Mutating a helical minibinder against a U2A'/phosphoprotein 32 family protein

The surface covered by this binder ran across a row of polar and aromatic side chains on the target's strands, over loops with exposed leucines and a phenylalanine, and out to a helix near the C-terminus. The target was a eukaryotic U2A'/phosphoprotein 32 family A C-terminal domain-containing protein, or possibly one domain of it.

Target sequence: MVFITEELVRKRSEHNDRVISTLEELSLHQEDIEKIEHLQNWCRDLKILLLQSNLIPKIENLNKMKYLEYLNLALNNIELIENLEGCESLQKLDLTLNFIGDLQSVERLKANSHLEELYLSGNPCTDYEGYREYVIATLPQLKSLDGVDIQRSDRIKALQAYGSIKASVIADQLNYRSLLL

The binder was a 69-residue miniprotein that laid two helices against this surface.

Starting sequence: MVTIADEERFMEFVRAKAEVATKEFSEELAELSEEEGLSDEEEYELVPEFLESIKGEIATLWDEFERSR

Backbone model:
Amino acid sequence: MVFITEELVRKRSEHNDRVISTLEELSLHQEDIEKIEHLQNWCRDLKILLLQSNLIPKIENLNKMKYLEYLNLALNNIELIENLEGCESLQKLDLTLNFIGDLQSVERLKANSHLEELYLSGNPCTDYEGYREYVIATLPQLKSLDGVDIQRSDRIKALQAYGSIKASVIADQLNYRSLLL
Amino acid sequence: MVTIADEERFMEFVRAKAEVATKEFSEELAELSEEEGLSDEEEYELVPEFLESIKGEIATLWDEFERSR
């Protein structure tokens, strides 16, 4: 089990012997990390945080990261989109290959008004009928989903069918949730 | 020496692989389910196995990428 320590942060950063509070970019890629912690107190100025290929099951302890623009949590064990409302500058979020089955949790990202790029490829929720349309309709600020640009025509169609799409998504994720039990 | 730019270039590959592999898995699972008569529970149990398998494959490819830098 690997904890996020000041030593690890210094090892993975350009500021080995200086105060890390002004660090703007940090990669903790593939460090067997199981919990996001401490960074919102030690490294509040971060604009880029790469945490891909760890063992993180929950998004947490990031709400003080006001300047964070890019968060990469790909290849972790996350099941729910949550606790990002305080990341007021977030523009890019990568959740590729996690275990997210609760597609409605994408609604939490409405608070991230600057969010432009979202990756959810490889999550269980991407198999639901209407997945792409649901996300497009739910996040009016979004410009790209899974590397594919969102055209105005895509948004119009998604909004026209939103009620039925949402009902279908709710049914699919209820089925998925019942299988977890 | 691996930089953040290098990691992002590798992530472009990961994203592309995730799209292809997930689509292939969904197609193979549908065929297997039809042939074997899998229940919803049996299909669900294969999803974590797929995800762990592709994560392992990507970790191996990362090690190769890192060594080449």
């Amino acid at each position: 089990m690997v904890f996020i320590t000041e030593e690890l942060v210094r090892k993975r950063s350009e500021h080995n012997d200086r105060v890390i509070s002004t660090l703007e970019e940090l990669s903790l890629h593939q460090e067997d990390i199981e919990k996001i912690e401490h960074l919102q107190n030690w490294c509040r100025d971060l604009k880029i945080l790469l945490l891909q290929s760890n063992l993180i099951p929950k998004i947490e302890n990031l709400n003080k990261m006001k300047y964070l623009e890019y968060l990469n949590l790909a290849l972790n064990n996350i099941e729910l989109i949550e606790n990002l409302e305080g990341c007021e500058s977030l523009q890019k979020l990568d959740l590729t290959l996690n275990f997210i089955g609760d597609l409605q949790s994408v609604e939490r990202l409405k608070a991230n008004s600057h969010l432009e790029e979202l990756y959810l490829s490889g999550n269980p929720c991407t198999d639901y009928e209407g997945y792409r349309e649901y996300v497009i309709a739910t996040l009016p600020q979004l410009k790209s989903l899974d590397g594919v640009d969102i055209q105005r025509s895509d948004r119009i169609k998604a909004l026209q069918a939103y009620g039925s799409i949402k009902a279908s998504v709710i049914a699919d994720q209820l089925n998925y949730r019942s299988l977890l039990l | 020496m691996v930089t953040i730019a290098d990691e992002e270039r590798f992530m472009e590959f990961v994203r592309a692989k995730a799209e292809v592999a997930t689509k292939e898995f969904s197609e193979e699972l549908a065929e297997l389910s039809e042939e074997e008569g899998l229940s919803d529970e049996e299909e669900y149990e294969l999803v974590p196995e797929f995800l762990e398998s592709i994560k392992g494959e990507i970790a191996t490819l990362w090690d190769e990428f890192e060594r080449s830098r």

All structures and outcomes described here were predicted by a model, and none came from an experiment. Each mutant was made from, and compared with, the baseline, meaning the best design up to that point.

The first mutant combined Tyr44Trp and Lys55Asn, both in helix 2, and predicted affinity decreased sharply. Binder Tyr44 had rested against target Tyr176, Leu179 and Leu180, while Lys55 had lain on target Leu75 and hydrogen-bonded to Asn77 and the Asn76 backbone. The mutant could not be placed reliably on the target, so either the bulkier ring or the shorter side chain could have been responsible.

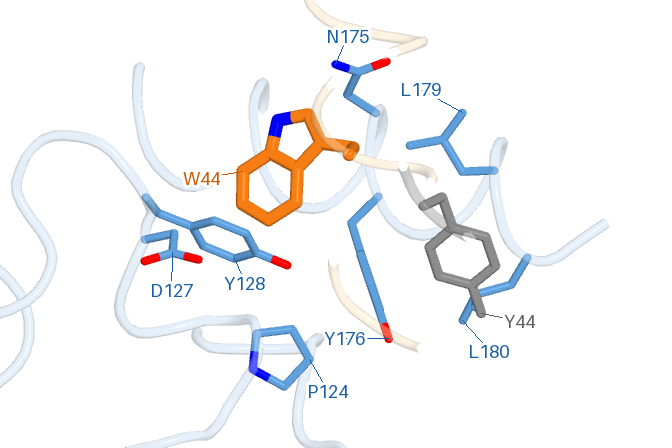
Tyr44Trp, with the old side chain in gray, the new one in orange, and target residues including Tyr176, Leu179 and Leu180 in blue. These views use one predicted model apiece and draw its polar contacts as dashes; the text counts only contacts that most of the models share.

Glu19Lys in helix 1 with Ile54Leu in helix 2 left predicted affinity about the same. Binder Glu19 had hydrogen-bonded to target Ser121 but sat near the like charge of Asp146. The lysine instead leaned on that aspartate and bonded to its backbone, perhaps an even trade. Leucine at 54 met target Leu97 just as isoleucine had.

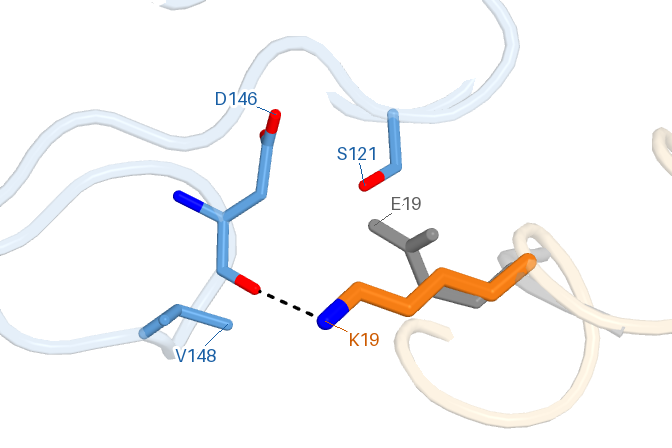
Glu19Lys beside target Ser121, Asp146 and Val148.

Ile54Met, made alone, produced no appreciable change in predicted affinity. Methionine also settled against target Leu97, suggesting that this contact did not depend on one particular side-chain shape. The starting design remained the baseline.

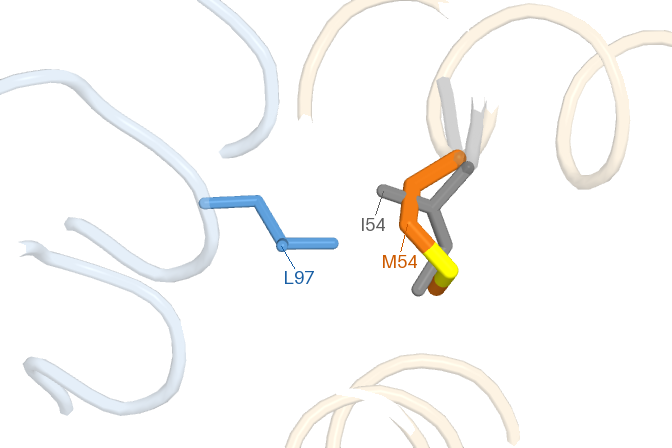
Ile54Met beside target Leu97.

With Glu52Tyr in helix 2, predicted affinity increased. The glutamate had only grazed target Asn77 and Phe99, whereas the tyrosine packed against Phe99, and an aromatic ring was probably a better cover for that exposed phenylalanine than a carboxylate. Elsewhere, hydrogen bonds appeared from binder Glu7 to target His29 and from binder Asp63 to target Gln30. This mutant became the baseline.

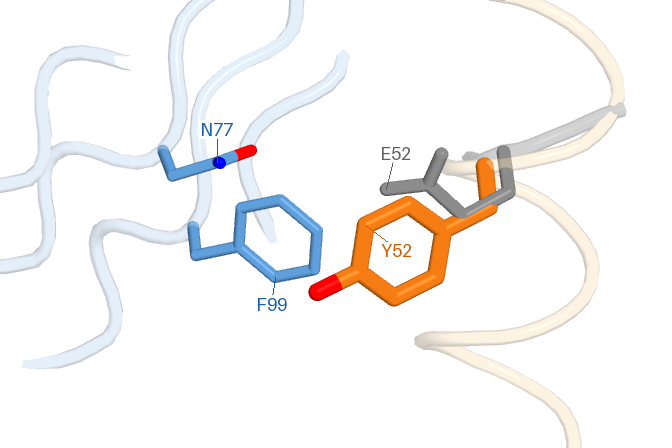
Glu52Tyr with target Asn77 and Phe99.

Pro48Val in helix 2 and Arg69Leu at the binder's C-terminus together increased predicted affinity. Valine made firm contact with target Phe99, which the proline had hardly reached, and may also have steadied the helix. Position 69 had no lasting target contact as either residue. Binder Ser26 gained a hydrogen bond to target Asp127, while the recent bonds to target His29 and Gln30 disappeared. Valine seemed the likelier contributor, though it was not tested alone, and both mutations were carried forward.

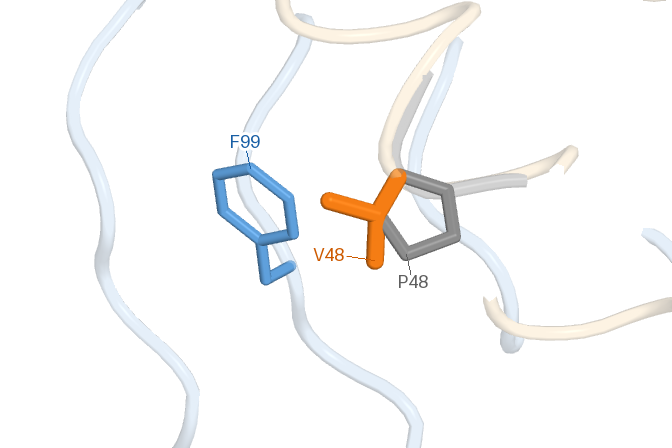
Pro48Val next to target Phe99.

Pairing Tyr44Met with Trp62Thr, at opposite ends of helix 2, caused a large decrease in predicted affinity. Methionine kept target Tyr176 and Leu179 but lost Leu180, and threonine touched target Gln30 where tryptophan had covered His29. Binder Val48 also came away from target Phe99. New hydrogen bonds to target His29 and Gln30 apparently could not make up for the missing aromatic surfaces.

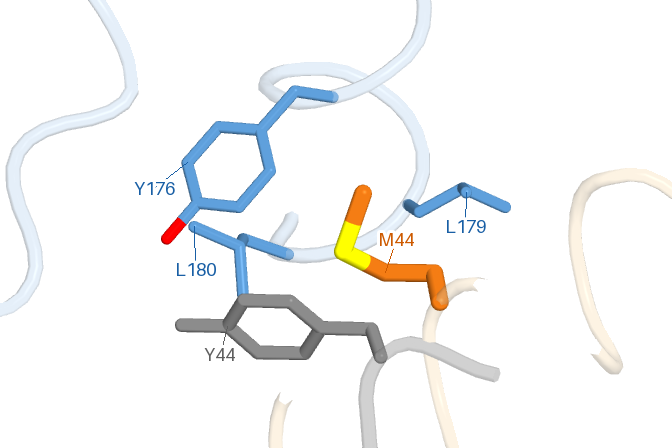
Tyr44Met with target Tyr176, Leu179 and Leu180.

Glu8Asn and Ala18Ile, both in helix 1, decreased predicted affinity steeply. Binder Glu8 had formed a salt bridge with target Lys92 and a hydrogen bond with Tyr70, and the shorter, neutral asparagine made neither. Binder Ala18 had fitted against target Leu97 and Ser121, while isoleucine met Thr96 and Leu97. Its extra bulk may have shifted the helix, since binder Met11 lost contact with target Ala74, but the two effects could not be separated.

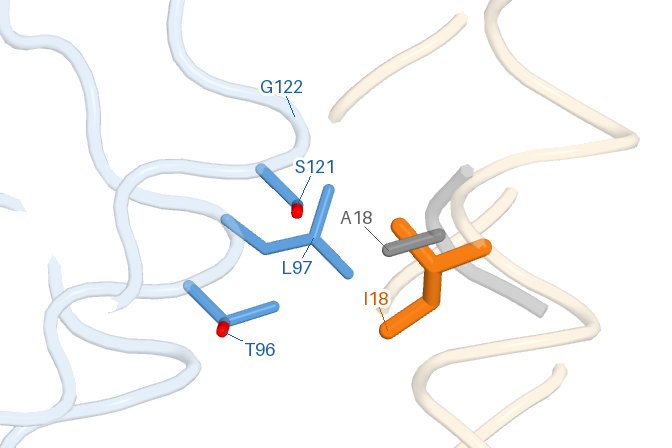
Ala18Ile among target Thr96, Leu97, Ser121 and Gly122.

After Val47Arg in helix 2, predicted affinity was essentially unchanged. The valine had only brushed target Pro124, and the arginine reached out to form a salt bridge with target Asp127. An exposed ion pair often repays little more than the cost of removing water and ordering a long side chain, which may have been the case here. The mutation was not kept.

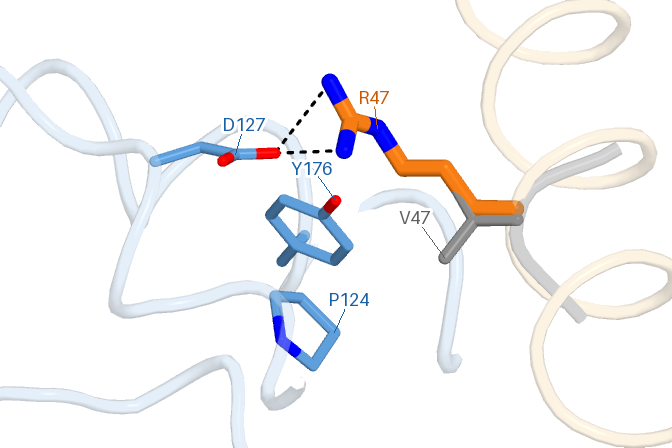
Val47Arg with target Pro124, Asp127 and Tyr176.

Glu7Thr in helix 1 with Asp63Val in helix 2 decreased predicted affinity. In the baseline, binder Glu7 formed a salt bridge with target Arg12, hydrogen-bonded to Ser27 and Gln52, and lay against His29 and Leu50. Threonine retained only the Leu50 contact. Position 63 scarcely reached target Gln30 before or after, so the lost polar network was the more plausible cause.

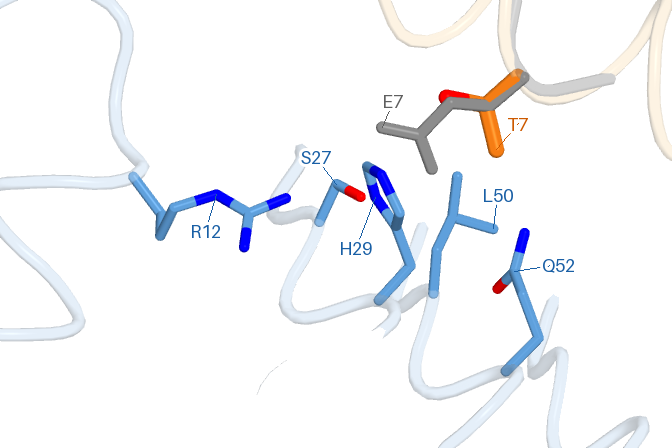
Glu7Thr with target Arg12, Ser27, His29, Leu50 and Gln52.

For Glu7Pro with Ile54Thr, the decrease in predicted affinity was large, and no dependable bound arrangement emerged. Proline removed the carboxylate that had engaged target Arg12, Ser27 and Gln52, and could also have distorted helix 1. Threonine put a smaller, more polar group at the position facing target Leu97. This mutant alone could not show which mattered more.

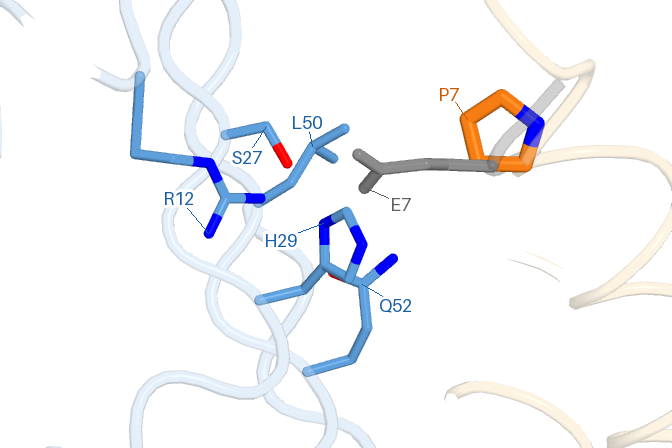
Glu7Pro and target residues Arg12, Ser27, His29, Leu50 and Gln52.

When Glu7Val was combined with Ile58Leu in helix 2, predicted affinity decreased. Valine, like threonine, held on to target Leu50 and gave up all the glutamate's polar partners. Leucine at 58 preserved the contact with target Leu75, and binder Asp63 regained its hydrogen bond to target Gln30. The pattern again suggested that position 7 needed the reach and charge of glutamate.

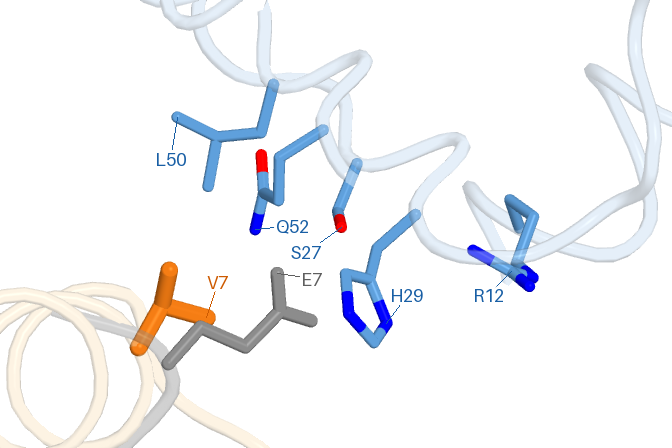
Glu7Val near target Arg12, Ser27, His29, Leu50 and Gln52.

Arg15Ser in helix 1 with Ala59Leu in helix 2 decreased predicted affinity greatly. Binder Arg15 had stretched across the target's strands, pairing with Asp94, hydrogen-bonding to Tyr70 and lying on Tyr119. Serine kept only the last of these, and binder Met11 slipped off target Ala74. Those losses seemingly outweighed both the removal of a like charge near target Lys92 and the new leucine's contact with target Gln30.

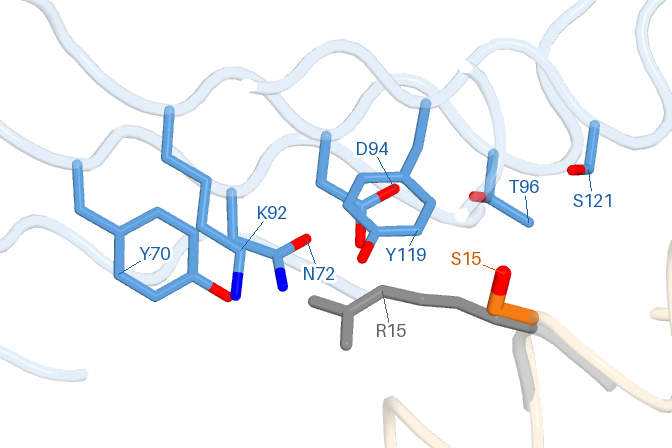
Arg15Ser with target residues including Tyr70, Lys92, Asp94 and Tyr119.

With Glu19Gln and Ile54Thr, predicted affinity held roughly level, and the baseline stayed as it was. Glutamine exchanged the hydrogen bond to target Ser121 for one to the Asp146 backbone, much as lysine had. Threonine still touched target Leu97. Its tolerance here suggested that proline had been the main problem in the earlier pairing of Glu7Pro with Ile54Thr.

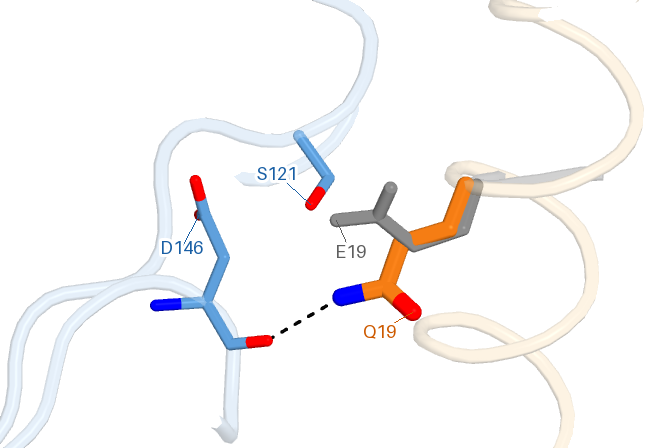
Glu19Gln beside target Ser121 and Asp146.

The mutant carrying Glu19His and Trp62Leu showed a decrease in predicted affinity. Histidine found no stable partner, unlike the other residues tried at 19. Leucine at 62 contacted target Gln30 in place of His29, as threonine had, although binder Glu7 picked up a hydrogen bond to that histidine. Both replacements of the tryptophan thus accompanied losses, consistent with a useful ring contact, but neither was made alone.

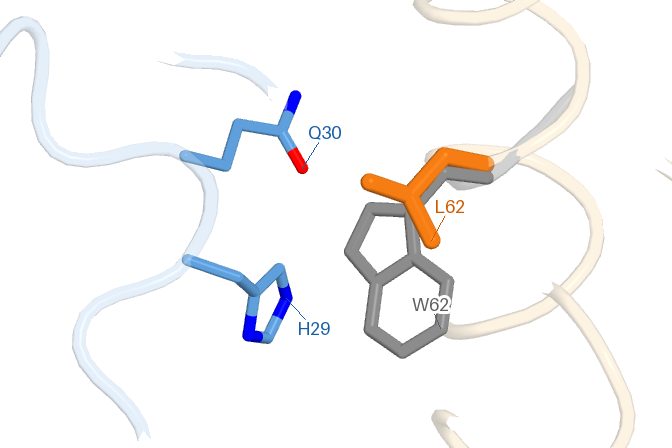
Trp62Leu with target His29 and Gln30.

Glu7Ala together with Tyr44Gln decreased predicted affinity. Alanine was too short to do more than skim target Leu50 and Gln52. Glutamine at 44 stayed on target Tyr176 and bonded to the Arg177 backbone, but left Leu179 and Leu180. Binder Val48 moved from target Phe99 to Leu179, and binder Trp62 and Asp63 engaged target Gln30. Helix 2 appeared to have resettled without recovering what was lost.

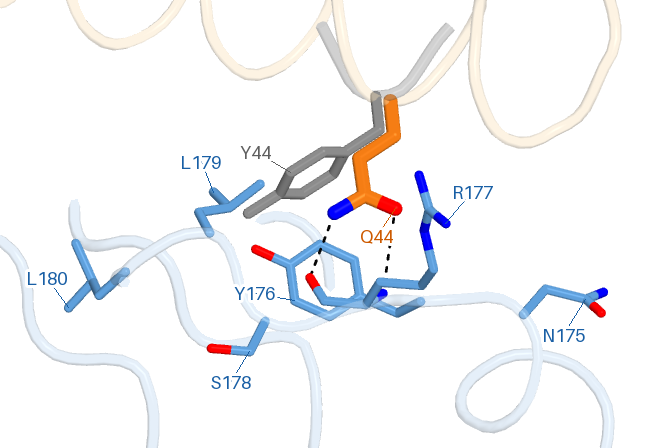
Tyr44Gln alongside target residues Asn175 through Leu180.

Glu41Gln, early in helix 2, made little difference to predicted affinity and was not retained. Both side chains rested on target Leu179. They are nearly the same size, and the contact presumably had no use for the charge.

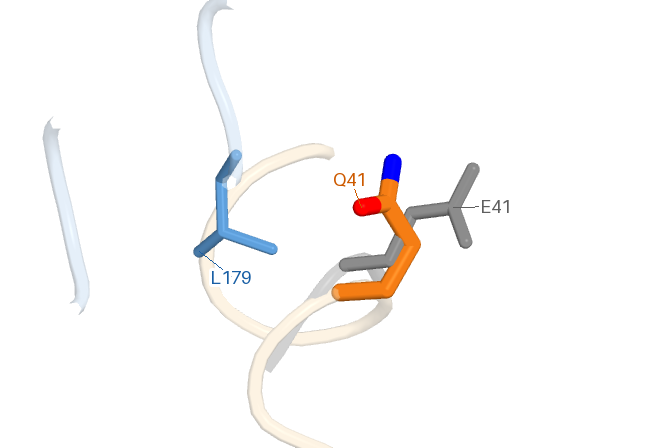
Glu41Gln next to target Leu179.

Ala18Met with Val47Ile brought a steep decrease in predicted affinity. Methionine kept target Leu97 but not Ser121, and isoleucine at 47 only grazed target Asp127. Binder Thr22 lost its contact with target Gly122, as did binder Val48 with target Phe99. Both larger residues tried at 18 had now accompanied heavy losses, suggesting that helix 1 passed too close to the target there to accept bulk, although each came with a second mutation.

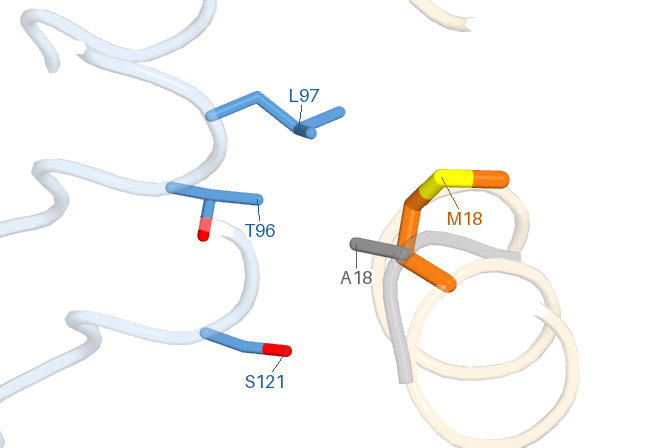
Ala18Met among target Thr96, Leu97 and Ser121.

With Ser26Arg in helix 1 and Asp40Trp in helix 2, predicted affinity increased. Serine had offered just a hydrogen bond to target Asp127, whereas arginine formed a salt bridge with it, lay along it and Thr126, and hydrogen-bonded to Thr126 and the Asn123 backbone. At 40, aspartate had touched only target Leu179, while tryptophan spread over Asn175, Tyr176 and Leu179, probably a better match for that largely nonpolar patch. Binder Glu7 bonded to target His29 and binder Leu51 reached target Leu97, though binder Tyr44 lost target Leu180. Either mutation could have supplied the gain, and both were kept.

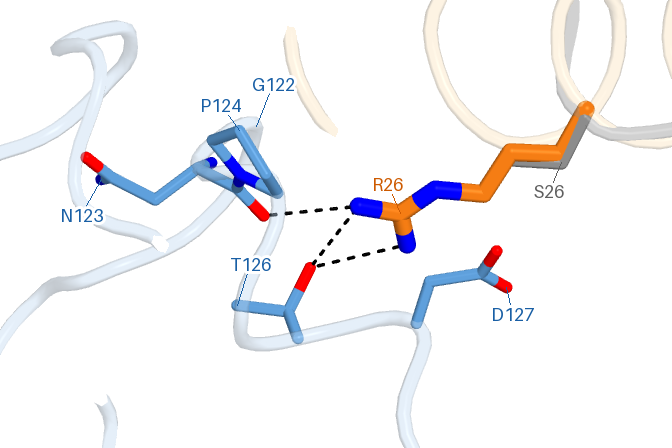
Ser26Arg with target Gly122, Asn123, Pro124, Thr126 and Asp127.

That mutant was the best design of the run. It carried Ser26Arg, Asp40Trp, Pro48Val, Glu52Tyr and Arg69Leu, had a confidently modelled interface, and showed a large increase in predicted affinity over the start.

Final sequence: MVTIADEERFMEFVRAKAEVATKEFREELAELSEEEGLSWEEEYELVVEFLYSIKGEIATLWDEFERSL

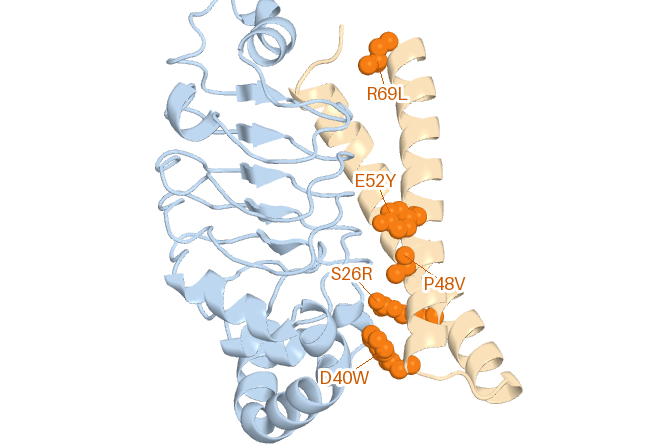
The final complex, with the target in pale blue, the binder in pale orange and the side chains that differ from the start as orange spheres.

Along helix 1, the predictions favored long charged side chains matched to partners on the target: Glu7 for target Arg12 and its polar neighbors, Glu8 for target Lys92 and Tyr70, Arg15 for target Asp94 and Tyr70, and Arg26 for target Asp127. Among these they favored a small residue, alanine, at 18.

Along helix 2, they mostly favored aromatic and aliphatic cover: Trp40 and Tyr44 on target Tyr176 and Leu179, then Val48, Leu51 and Tyr52 around target Phe99, and Trp62 on target His29. Only the benefit of Tyr52 was shown by a single mutation. Binder Lys55 and Ile58 remained on the loop bearing target Leu75. Positions 41, 47 and 54 tolerated some variation, as did 19 when it kept a hydrogen bond. The changes to avoid, judging from paired mutations, were shortening or neutralizing the charged residues at 7, 8 and 15, putting proline at 7, enlarging 18, and giving up the aromatic rings at 44 and 62.